The binder covered a surface of mannose-6-phosphate isomerase, a cupin-fold enzyme, that was formed mostly by loops. Exposed aromatic and aliphatic side chains lay there among charged ones, and the binder, a helical miniprotein of 80 residues, met them with its first and third helices.

Target sequence: MNIQVVNFEEKFAMISELHSYKVIAQMNDCHFKLVRMKREFIWHSHPETDEVFMIIDGSMQIDLRDRTLTLKQGEMVVIPKGIEHKPSSREECKILLIEPAGTINTGNAGGNLTDVELEWI

Starting binder sequence: SREAELEFLKLLAEDLVEEKRKEAEKLGVSEGLFEKFRKGFLEFAKKASEEHGVFVALQKFAKQARKMFKELLAEDAAAK

A model of the two together, with the target as the first chain:
Amino acid sequence: MNIQVVNFEEKFAMISELHSYKVIAQMNDCHFKLVRMKREFIWHSHPETDEVFMIIDGSMQIDLRDRTLTLKQGEMVVIPKGIEHKPSSREECKILLIEPAGTINTGNAGGNLTDVELEWI
Amino acid sequence: SREAELEFLKLLAEDLVEEKRKEAEKLGVSEGLFEKFRKGFLEFAKKASEEHGVFVALQKFAKQARKMFKELLAEDAAAK
């Protein structure tokens, strides 16, 4: 096993599609994922796990049921388990997500990420 | 809501096609072959959106776009 430095710019250059999630690192049971996000995503929640949103480039909003968070480059937030949220961005936003391996992104929107192949880069 | 999921997926599929259009234009891919890709991918995306939840559909979008675009490039190269 080699200890490798991750450069975010280099890793984002390897992500060819919007909303394609790529794992770039793991610490214990948590995955570090990069995604190029755009547009209004959907309301969803993660019933059993917390999730970090960290802005690497650009800006985004995260709607909560009672207020809206605005995040810009260099900012982060932890969305606690069970909290419904809706991310959105008019222009492409490059984000780092940190969440446990096997996190279910199903909330009210459906789908089971444990059936989805994770790509490492 | 399900309506919001389908709207998001539709718009994202169109964004993905536009990114591939720019790449195809840069590589000189024929317009006819690209149009075949666009129609096939959008048809795939609509079906996948109707059959799956948003997170599964997103992964299928990325994999299918990559697969179909590679096939497009190979077909274009063979025609030249």
């Amino acid at each position: 096993m080699n200890i490798q430095v991750v450069n975010f710019e280099e890793k984002f250059a390897m992500i060819s599609e919007l909303h394609s999630y790529k794992v770039i690192a793991q610490m214990n049971d948590c995955h570090f994922k990069l995604v190029r996000m755009k547009r209004e995503f959907i309301w969803h929640s993660h019933p059993e796990t917390d999730e970090v949103f960290m802005i690497i480039d650009g800006s985004m909003q995260i709607d909560l049921r009672d207020r809206t968070l605005t995040l810009k480059q260099g900012e982060m937030v932890v969305i606690p388990k069970g909290i419904e949220h809706k991310p959105s961005s008019r222009e492409e936003c490059k984000i780092l997500l940190i969440e446990p391996a096997g996190t279910i992104n199903t909330g009210n929107a459906g789908g089971n990420l444990t059936d989805v192949e994770l790509e490492w880069i | 809501s399900r309506e919001a999921e389908l709207e998001f997926l539709k718009l994202l599929a169109e964004d993905l096609v536009e990114e591939k259009r720019k790449e195809a234009e840069k590589l000189g891919v024929s317009e006819g072959l690209f149009e075949k890709f666009r129609k096939g991918f959008l048809e795939f995306a609509k079906k996948a959106s109707e059959e799956h939840g948003v997170f599964v559909a997103l992964q299928k979008f990325a994999k299918q776009a990559r697969k179909m675009f590679k096939e497009l490039l190979a077909e274009d190269a063979a025609a030249k």

All structures and outcomes described here were computed, so they are plausible predictions that no measurement has verified. Each variant was compared with its parent, the best design up to that point. Residues given by three-letter name belong to the target unless assigned to the binder.

The first variant changed leucine 12 to alanine in helix 1 and lysine 63 to arginine in helix 3. The leucine had lain against Leu18 and His19, and the lysine had formed a salt bridge with Glu117. Predicted binding was improved, and this variant became the parent. The alanine touched only His19, and the arginine rested against Glu117 without the salt bridge. New hydrogen bonds joined the binder's Asp15 to His19 and the binder's Glu19 to the backbone of Leu18. A smaller residue 12 may have let the helix settle closer, although either change could have supplied the gain.

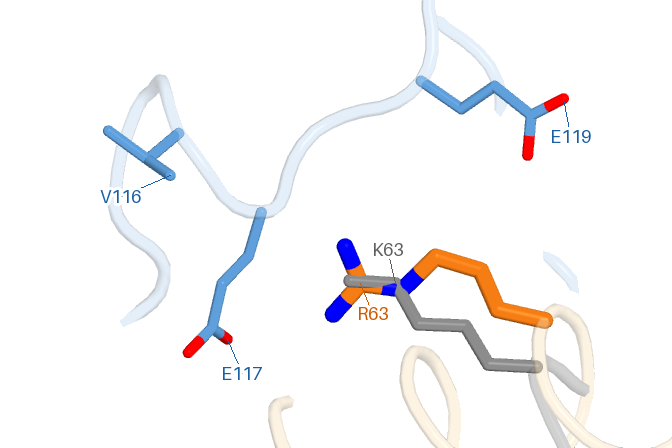
Lysine 63 to arginine near Val116, Glu117 and Glu119, with the old side chain in gray, the new one in orange and target residues in blue. Throughout, dashed lines are the polar contacts of just the one model drawn; the text goes by what most predictions agree on, which may be fewer bonds.

Next, glutamate 5 to aspartate was combined with alanine 62 to phenylalanine. The glutamate, in helix 1, had leaned on Ile42, while the alanine, in helix 3, had grazed Glu17 and Ser20. The variant underperformed in silico. The aspartate scarcely reached Ile42, and the ring met Glu17, His19 and Ser20, while the binder's Asp15 lost its hydrogen bond. The added bulk may have disturbed the fit around His19.

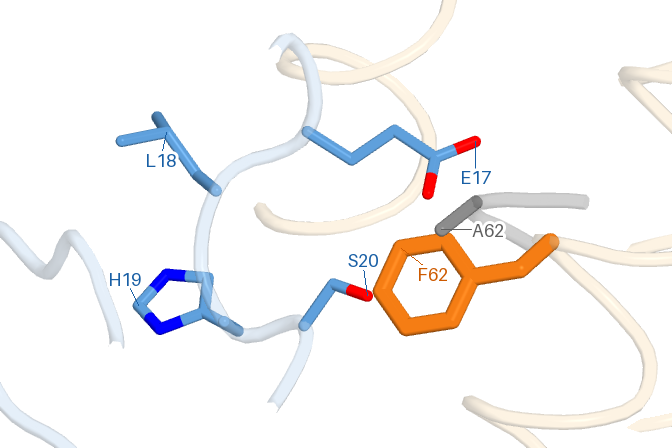
Alanine 62 to phenylalanine, with target residues Glu17, Leu18, His19 and Ser20.

Alanine 4 to glutamate altered a helix 1 residue that only brushed Ile42. The change was predicted to be tolerated, and the parent was kept. The glutamate made equally faint contact, as suits a position at the rim.

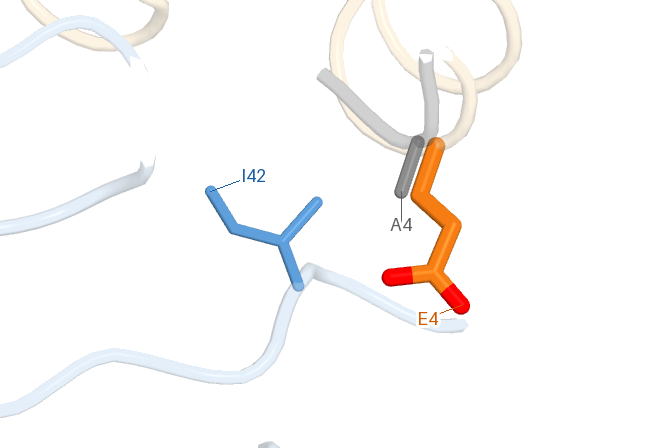
Alanine 4 to glutamate beside the target's Ile42.

Alanine 12 to histidine placed a ring where a methyl group had met His19. This variant was predicted to bind more weakly. The histidine reached both Leu18 and His19, but the hydrogen bonds from the binder's Asp15 and Glu19 disappeared, as did the contact of its Leu16 with Leu18. The larger side chain probably held the helix away from the loop.

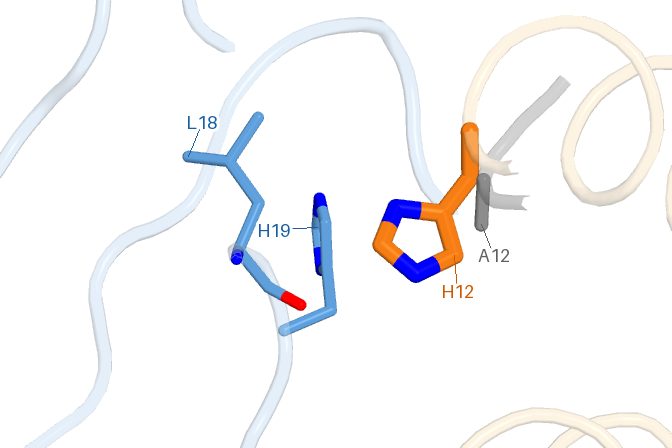
Alanine 12 to histidine, with the target's Leu18 and His19.

Glutamate 5 to glutamine was then paired with glutamate 19 to arginine. The first glutamate had touched Ile42; the second, further along helix 1, had bonded to the Leu18 backbone and formed a salt bridge with Arg36, despite lying near Glu92. Predicted binding was greatly reduced. No reliable placement of the binder emerged, so new contacts could not be read. A positive charge facing Arg36 was a plausible cause.

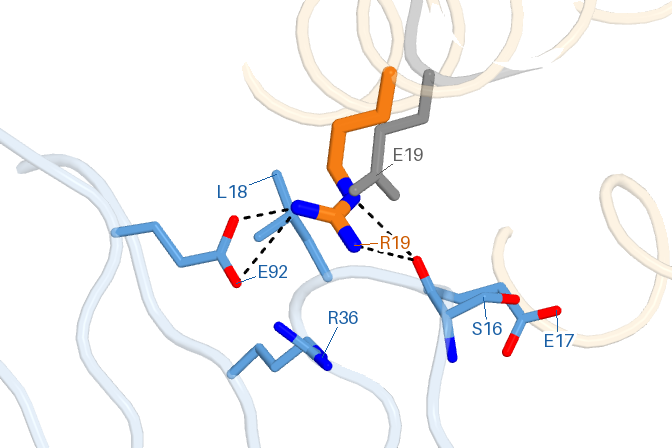
Glutamate 19 to arginine, with target residues including Leu18, Arg36 and Glu92.

In helix 3, valine 54 to serine accompanied arginine 63 to glutamate. The valine had covered Phe41 and Ile42, and the arginine had adjoined Glu117. Together the changes were predicted to be damaging. The serine retained only Phe41, and the glutamate made no lasting contact. Reduced hydrophobic cover and repulsion from Glu117 could both have contributed.

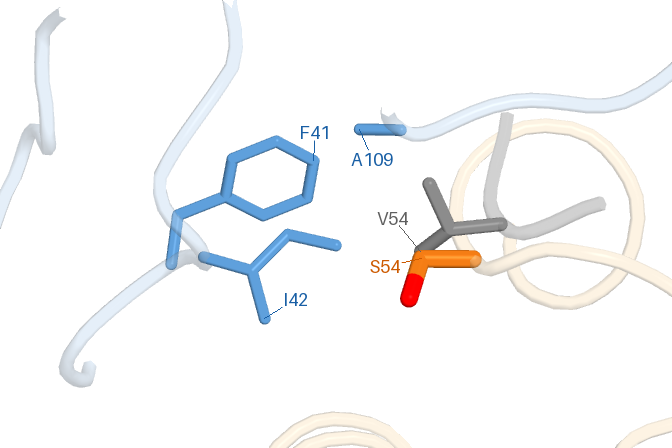
Valine 54 to serine, with the target's Phe41, Ile42 and Ala109.

Another variant changed phenylalanine 8 to serine and leucine 58 to serine. The helix 1 ring had nestled against His19, Glu40 and Phe41, whereas the helix 3 leucine had lightly touched His19, Tyr21 and Phe41. The variant fell far below its parent in silico, and its position on the target was uncertain. Small polar side chains presumably could not replace the lost nonpolar surface, whether at the interface or between the binder's helices.

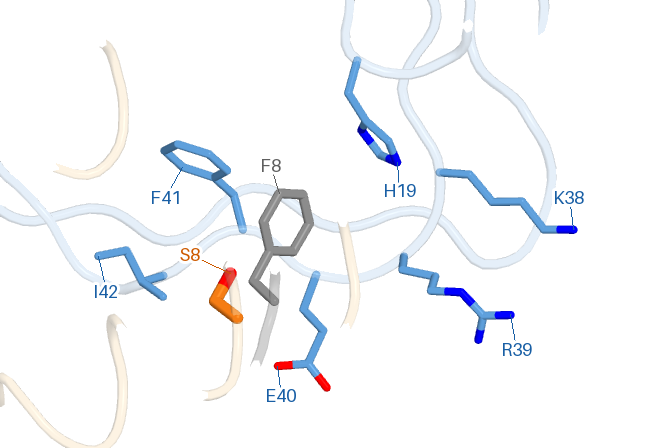
Phenylalanine 8 to serine, with the target's His19 and the stretch from Lys38 to Ile42.

Leucine 11 to glutamine, at a helix 1 position lying along Arg39, was tested with leucine 58 to tyrosine, near His19, Tyr21 and Phe41. Weaker binding was predicted. The tyrosine engaged all of those neighbours and hydrogen-bonded to His19, but the binder's Phe8 lost His19 and Glu40, and the glutamine hardly met Arg39. The tyrosine may have won its contacts at the expense of the phenylalanine.

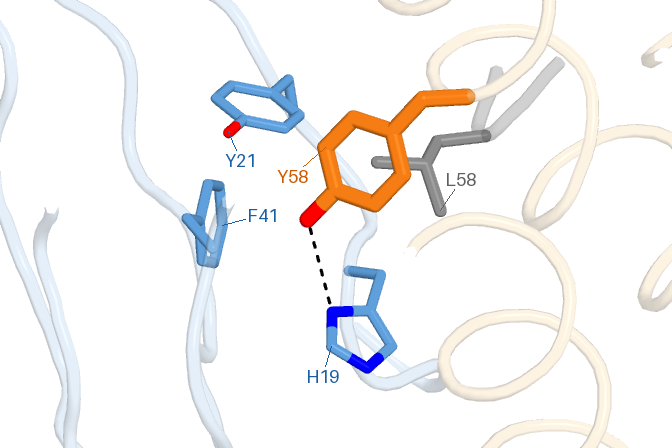
Leucine 58 to tyrosine among the target's His19, Tyr21 and Phe41.

Serine 1 to tyrosine, at the binder's terminus skimming Asn108, was combined with alanine 12 to histidine, opposite His19. Predicted binding dropped sharply. The tyrosine remained peripheral. The histidine bonded to the Leu18 backbone, but the binder's Asp15 and Leu16 lost Leu18, and Asp15 also lost its bond to His19. Crowding again seemed likely, though the contacts did not explain why the loss exceeded that with histidine alone.

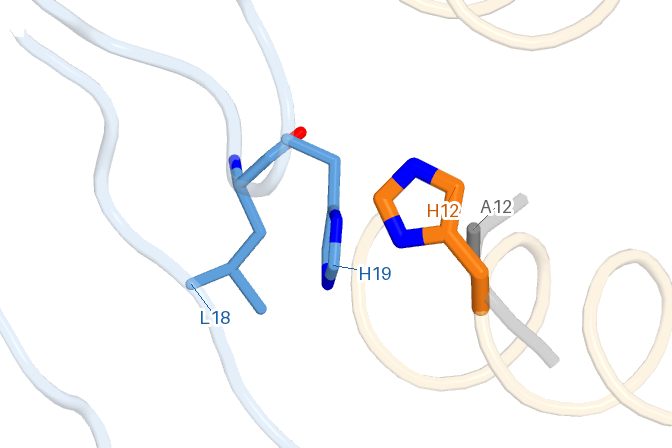
Alanine 12 to histidine next to the target's Leu18 and His19.

Leucine 58 to methionine and arginine 63 to lysine were made together, replacing a light contact with His19, Tyr21 and Phe41 and a firmer one with Glu117. Predicted binding was essentially unchanged, and the parent stayed. The flexible methionine fitted against Tyr21 and Phe41, while the lysine found no regular partner. Either both changes were minor or their effects cancelled.

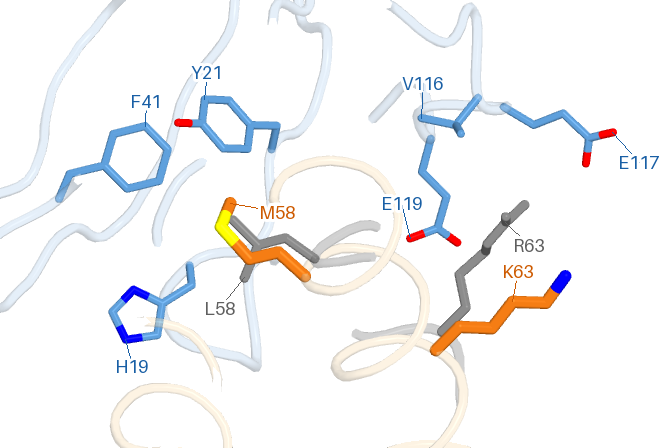
Leucine 58 to methionine and arginine 63 to lysine, with target residues including Tyr21, Phe41 and Glu117.

Glycine 53 to proline affected the loop before helix 3, where the glycine had no persistent target contact. The variant performed about as well as its parent in silico and was not retained. The proline just reached Gly110, and the loop apparently accepted its rigidity.

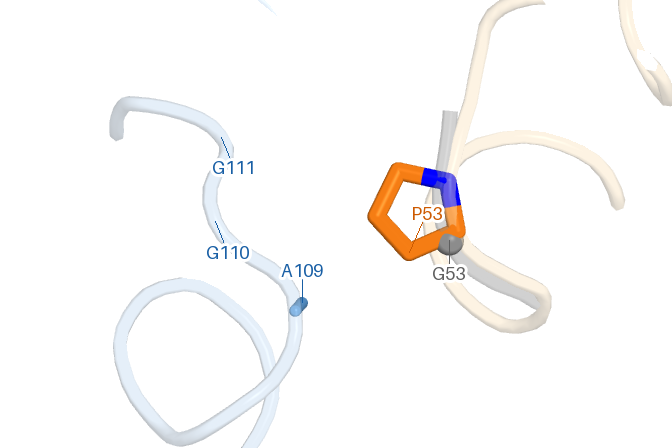
Glycine 53 to proline near the target's Ala109, Gly110 and Gly111.

Alanine 4 to arginine, at the rim by Ile42, came with alanine 12 to aspartate, against His19. This pair was predicted to be severely damaging. The arginine did not engage the target. The aspartate hydrogen-bonded to His19, but the bonds from the binder's Asp15 and Glu19 were lost. As with histidine, a new interaction at position 12 appeared to displace more useful ones.

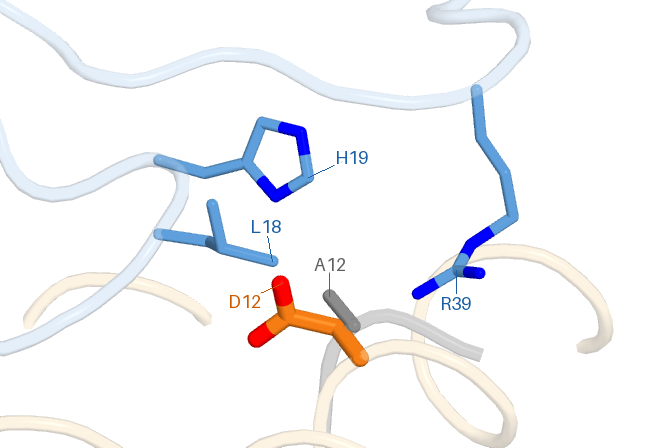
Alanine 12 to aspartate, with the target's Leu18, His19 and Arg39.

The following variant changed aspartate 15 to glutamate and glutamine 59 to asparagine. The aspartate, in helix 1, had touched Leu18, bonded to His19 and paired with Arg39; the glutamine, in helix 3, had lain against Glu117. Binding was predicted to be much weaker. The asparagine met Val116 and bonded to the Glu117 backbone. The glutamate kept the salt bridge but not the His19 bond, and the binder's Leu11, Ala12 and Leu16 all lost contacts. Side-chain length, and not charge alone, probably mattered here.

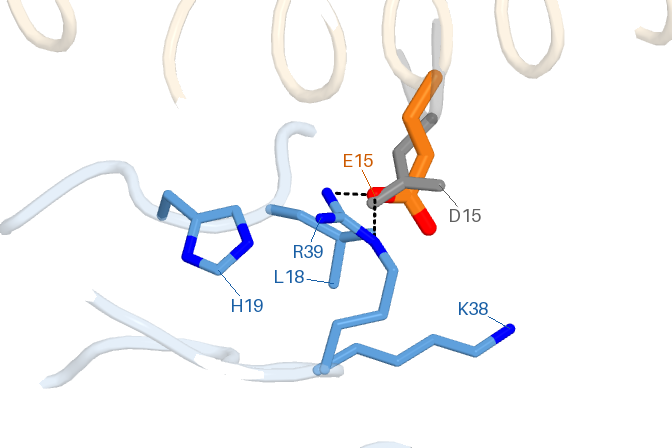
Aspartate 15 to glutamate, with the target's Leu18, His19, Lys38 and Arg39.

Glutamate 5 to proline and phenylalanine 8 to aspartate replaced the residue touching Ile42 and the ring against His19, Glu40 and Phe41. The variant underperformed badly in silico, with no trustworthy arrangement of the complex. Proline could have distorted helix 1, and aspartate would have put a charge beside Phe41 and the acidic Glu40.

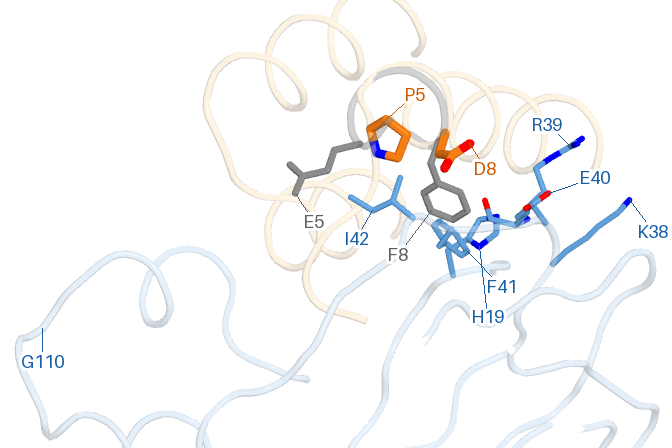
Phenylalanine 8 to aspartate and glutamate 5 to proline, with target residues including His19, Glu40, Phe41 and Ile42.

Glutamate 23 to arginine, at a helix 1 position with no regular partner, was joined by valine 54 to phenylalanine, over Phe41 and Ile42. The variant was predicted to bind more tightly and became the parent. The arginine merely brushed Ser16, while the phenylalanine kept both hydrophobic neighbours and the binder's Arg63 gained a bond to the Glu117 backbone. Fuller cover of the hydrophobic patch was a reasonable explanation, but neither change was tested alone.

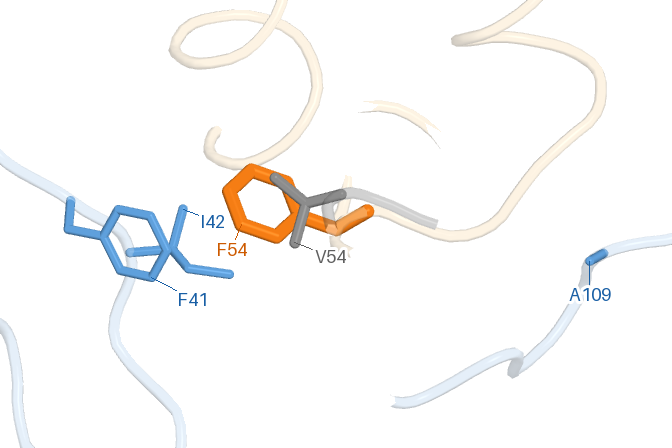
Valine 54 to phenylalanine, with the target's Phe41, Ile42 and Ala109.

In this parent, glutamate 5 to lysine was combined with phenylalanine 8 to valine, again at the residues facing Ile42 and the His19, Glu40 and Phe41 cluster. Predicted binding was reduced. The lysine only grazed Ile42, and the valine touched Ile42 in place of the ring's partners. Although hydrophobic, valine was probably too short to span the site.

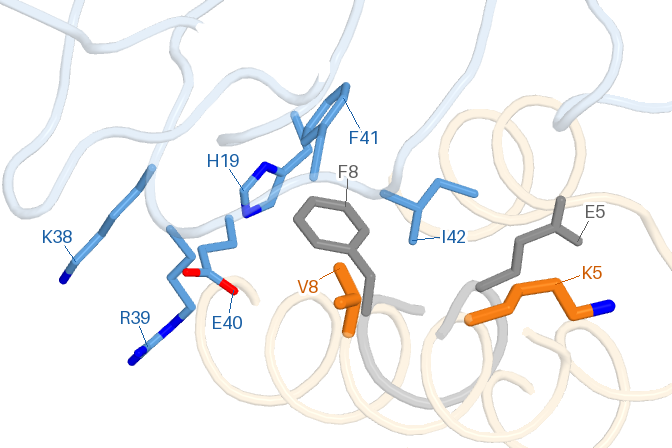
Phenylalanine 8 to valine and glutamate 5 to lysine, with target residues including His19, Glu40, Phe41 and Ile42.

Glutamate 51 to leucine altered a helix 2 residue that stood clear of the target. The change was predicted to be advantageous and was carried forward. The leucine also made no sustained contact, but the binder's Phe55 gained Asn105 and its Gln59 bonded to the His19 backbone. The effect was presumably indirect, perhaps through the seating of helix 3, and the contacts did not reveal its cause.

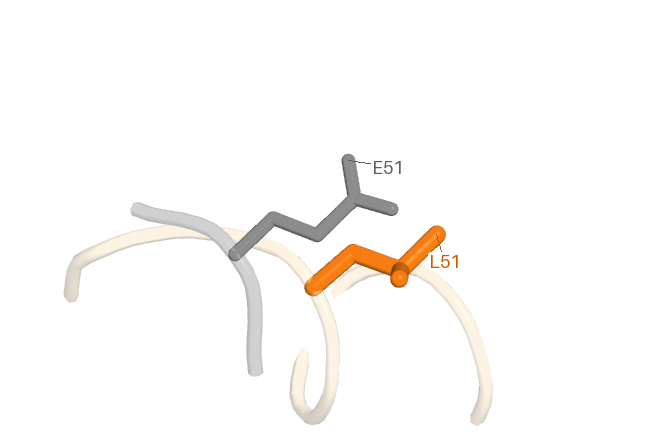
Glutamate 51 to leucine, with no target residue near enough to be drawn.

Phenylalanine 8 to leucine was paired with glutamate 19 to glycine. The ring had contacted His19, Arg39, Glu40 and Phe41, and the glutamate had held Leu18 and Arg36. Predicted binding was far weaker. The binder shifted on the target, the leucine kept only Glu40, and the glycine had no stable partner. Helix 1 had probably lost anchoring at both positions, and glycine may also have loosened the helix itself.

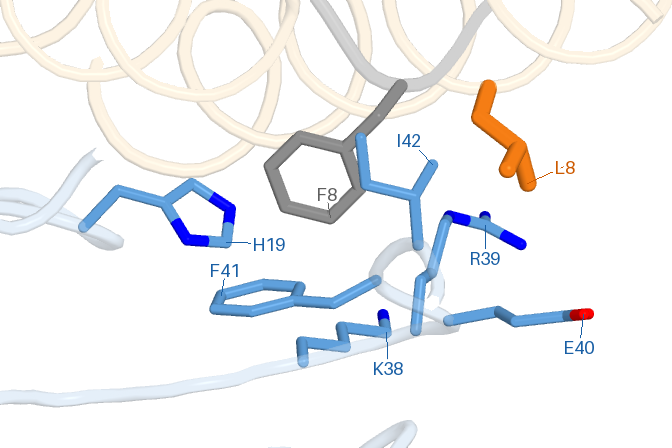
Phenylalanine 8 to leucine, with the target's His19 and the stretch from Lys38 to Ile42.

The best design was therefore the variant that introduced leucine 51, which also carried alanine 12, arginine 23, phenylalanine 54 and arginine 63. It far outperformed the starting binder in silico, and its interface was modelled with confidence.

Final binder sequence: SREAELEFLKLAAEDLVEEKRKRAEKLGVSEGLFEKFRKGFLEFAKKASELHGFFVALQKFARQARKMFKELLAEDAAAK

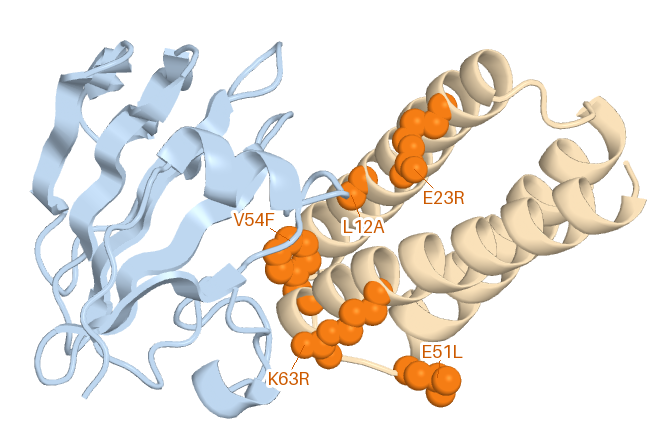
The final complex, with the target in pale blue, the binder in pale orange and side chains that differ from the start as orange spheres.

The predictions favored a binder that covered the target's His19, Phe41 and Ile42 with phenylalanines at positions 8 and 54. Along the Leu18 and His19 loop they favored a small alanine at 12, flanked by aspartate 15 paired with Arg39 and glutamate 19 paired with Arg36, both also making hydrogen bonds to the loop. In helix 3 of the best model, phenylalanine 55 lay among Tyr21, Leu113 and Leu118, while glutamine 59 and arginine 63 bonded to target backbone. Leucine was preferred to glutamate at 51, away from the interface, and positions 4 and 53 had some latitude.

The predictions disfavored larger polar residues at 12 and variants that removed the ring at 8, lengthened the acid at 15, removed the acid at 19, or put aromatic bulk at 58 or 62. Apart from histidine 12, these warnings rested on paired changes and were less certain for any single position. Added contacts were often a poor bargain when they disturbed the fit of helix 1 against Leu18 and His19.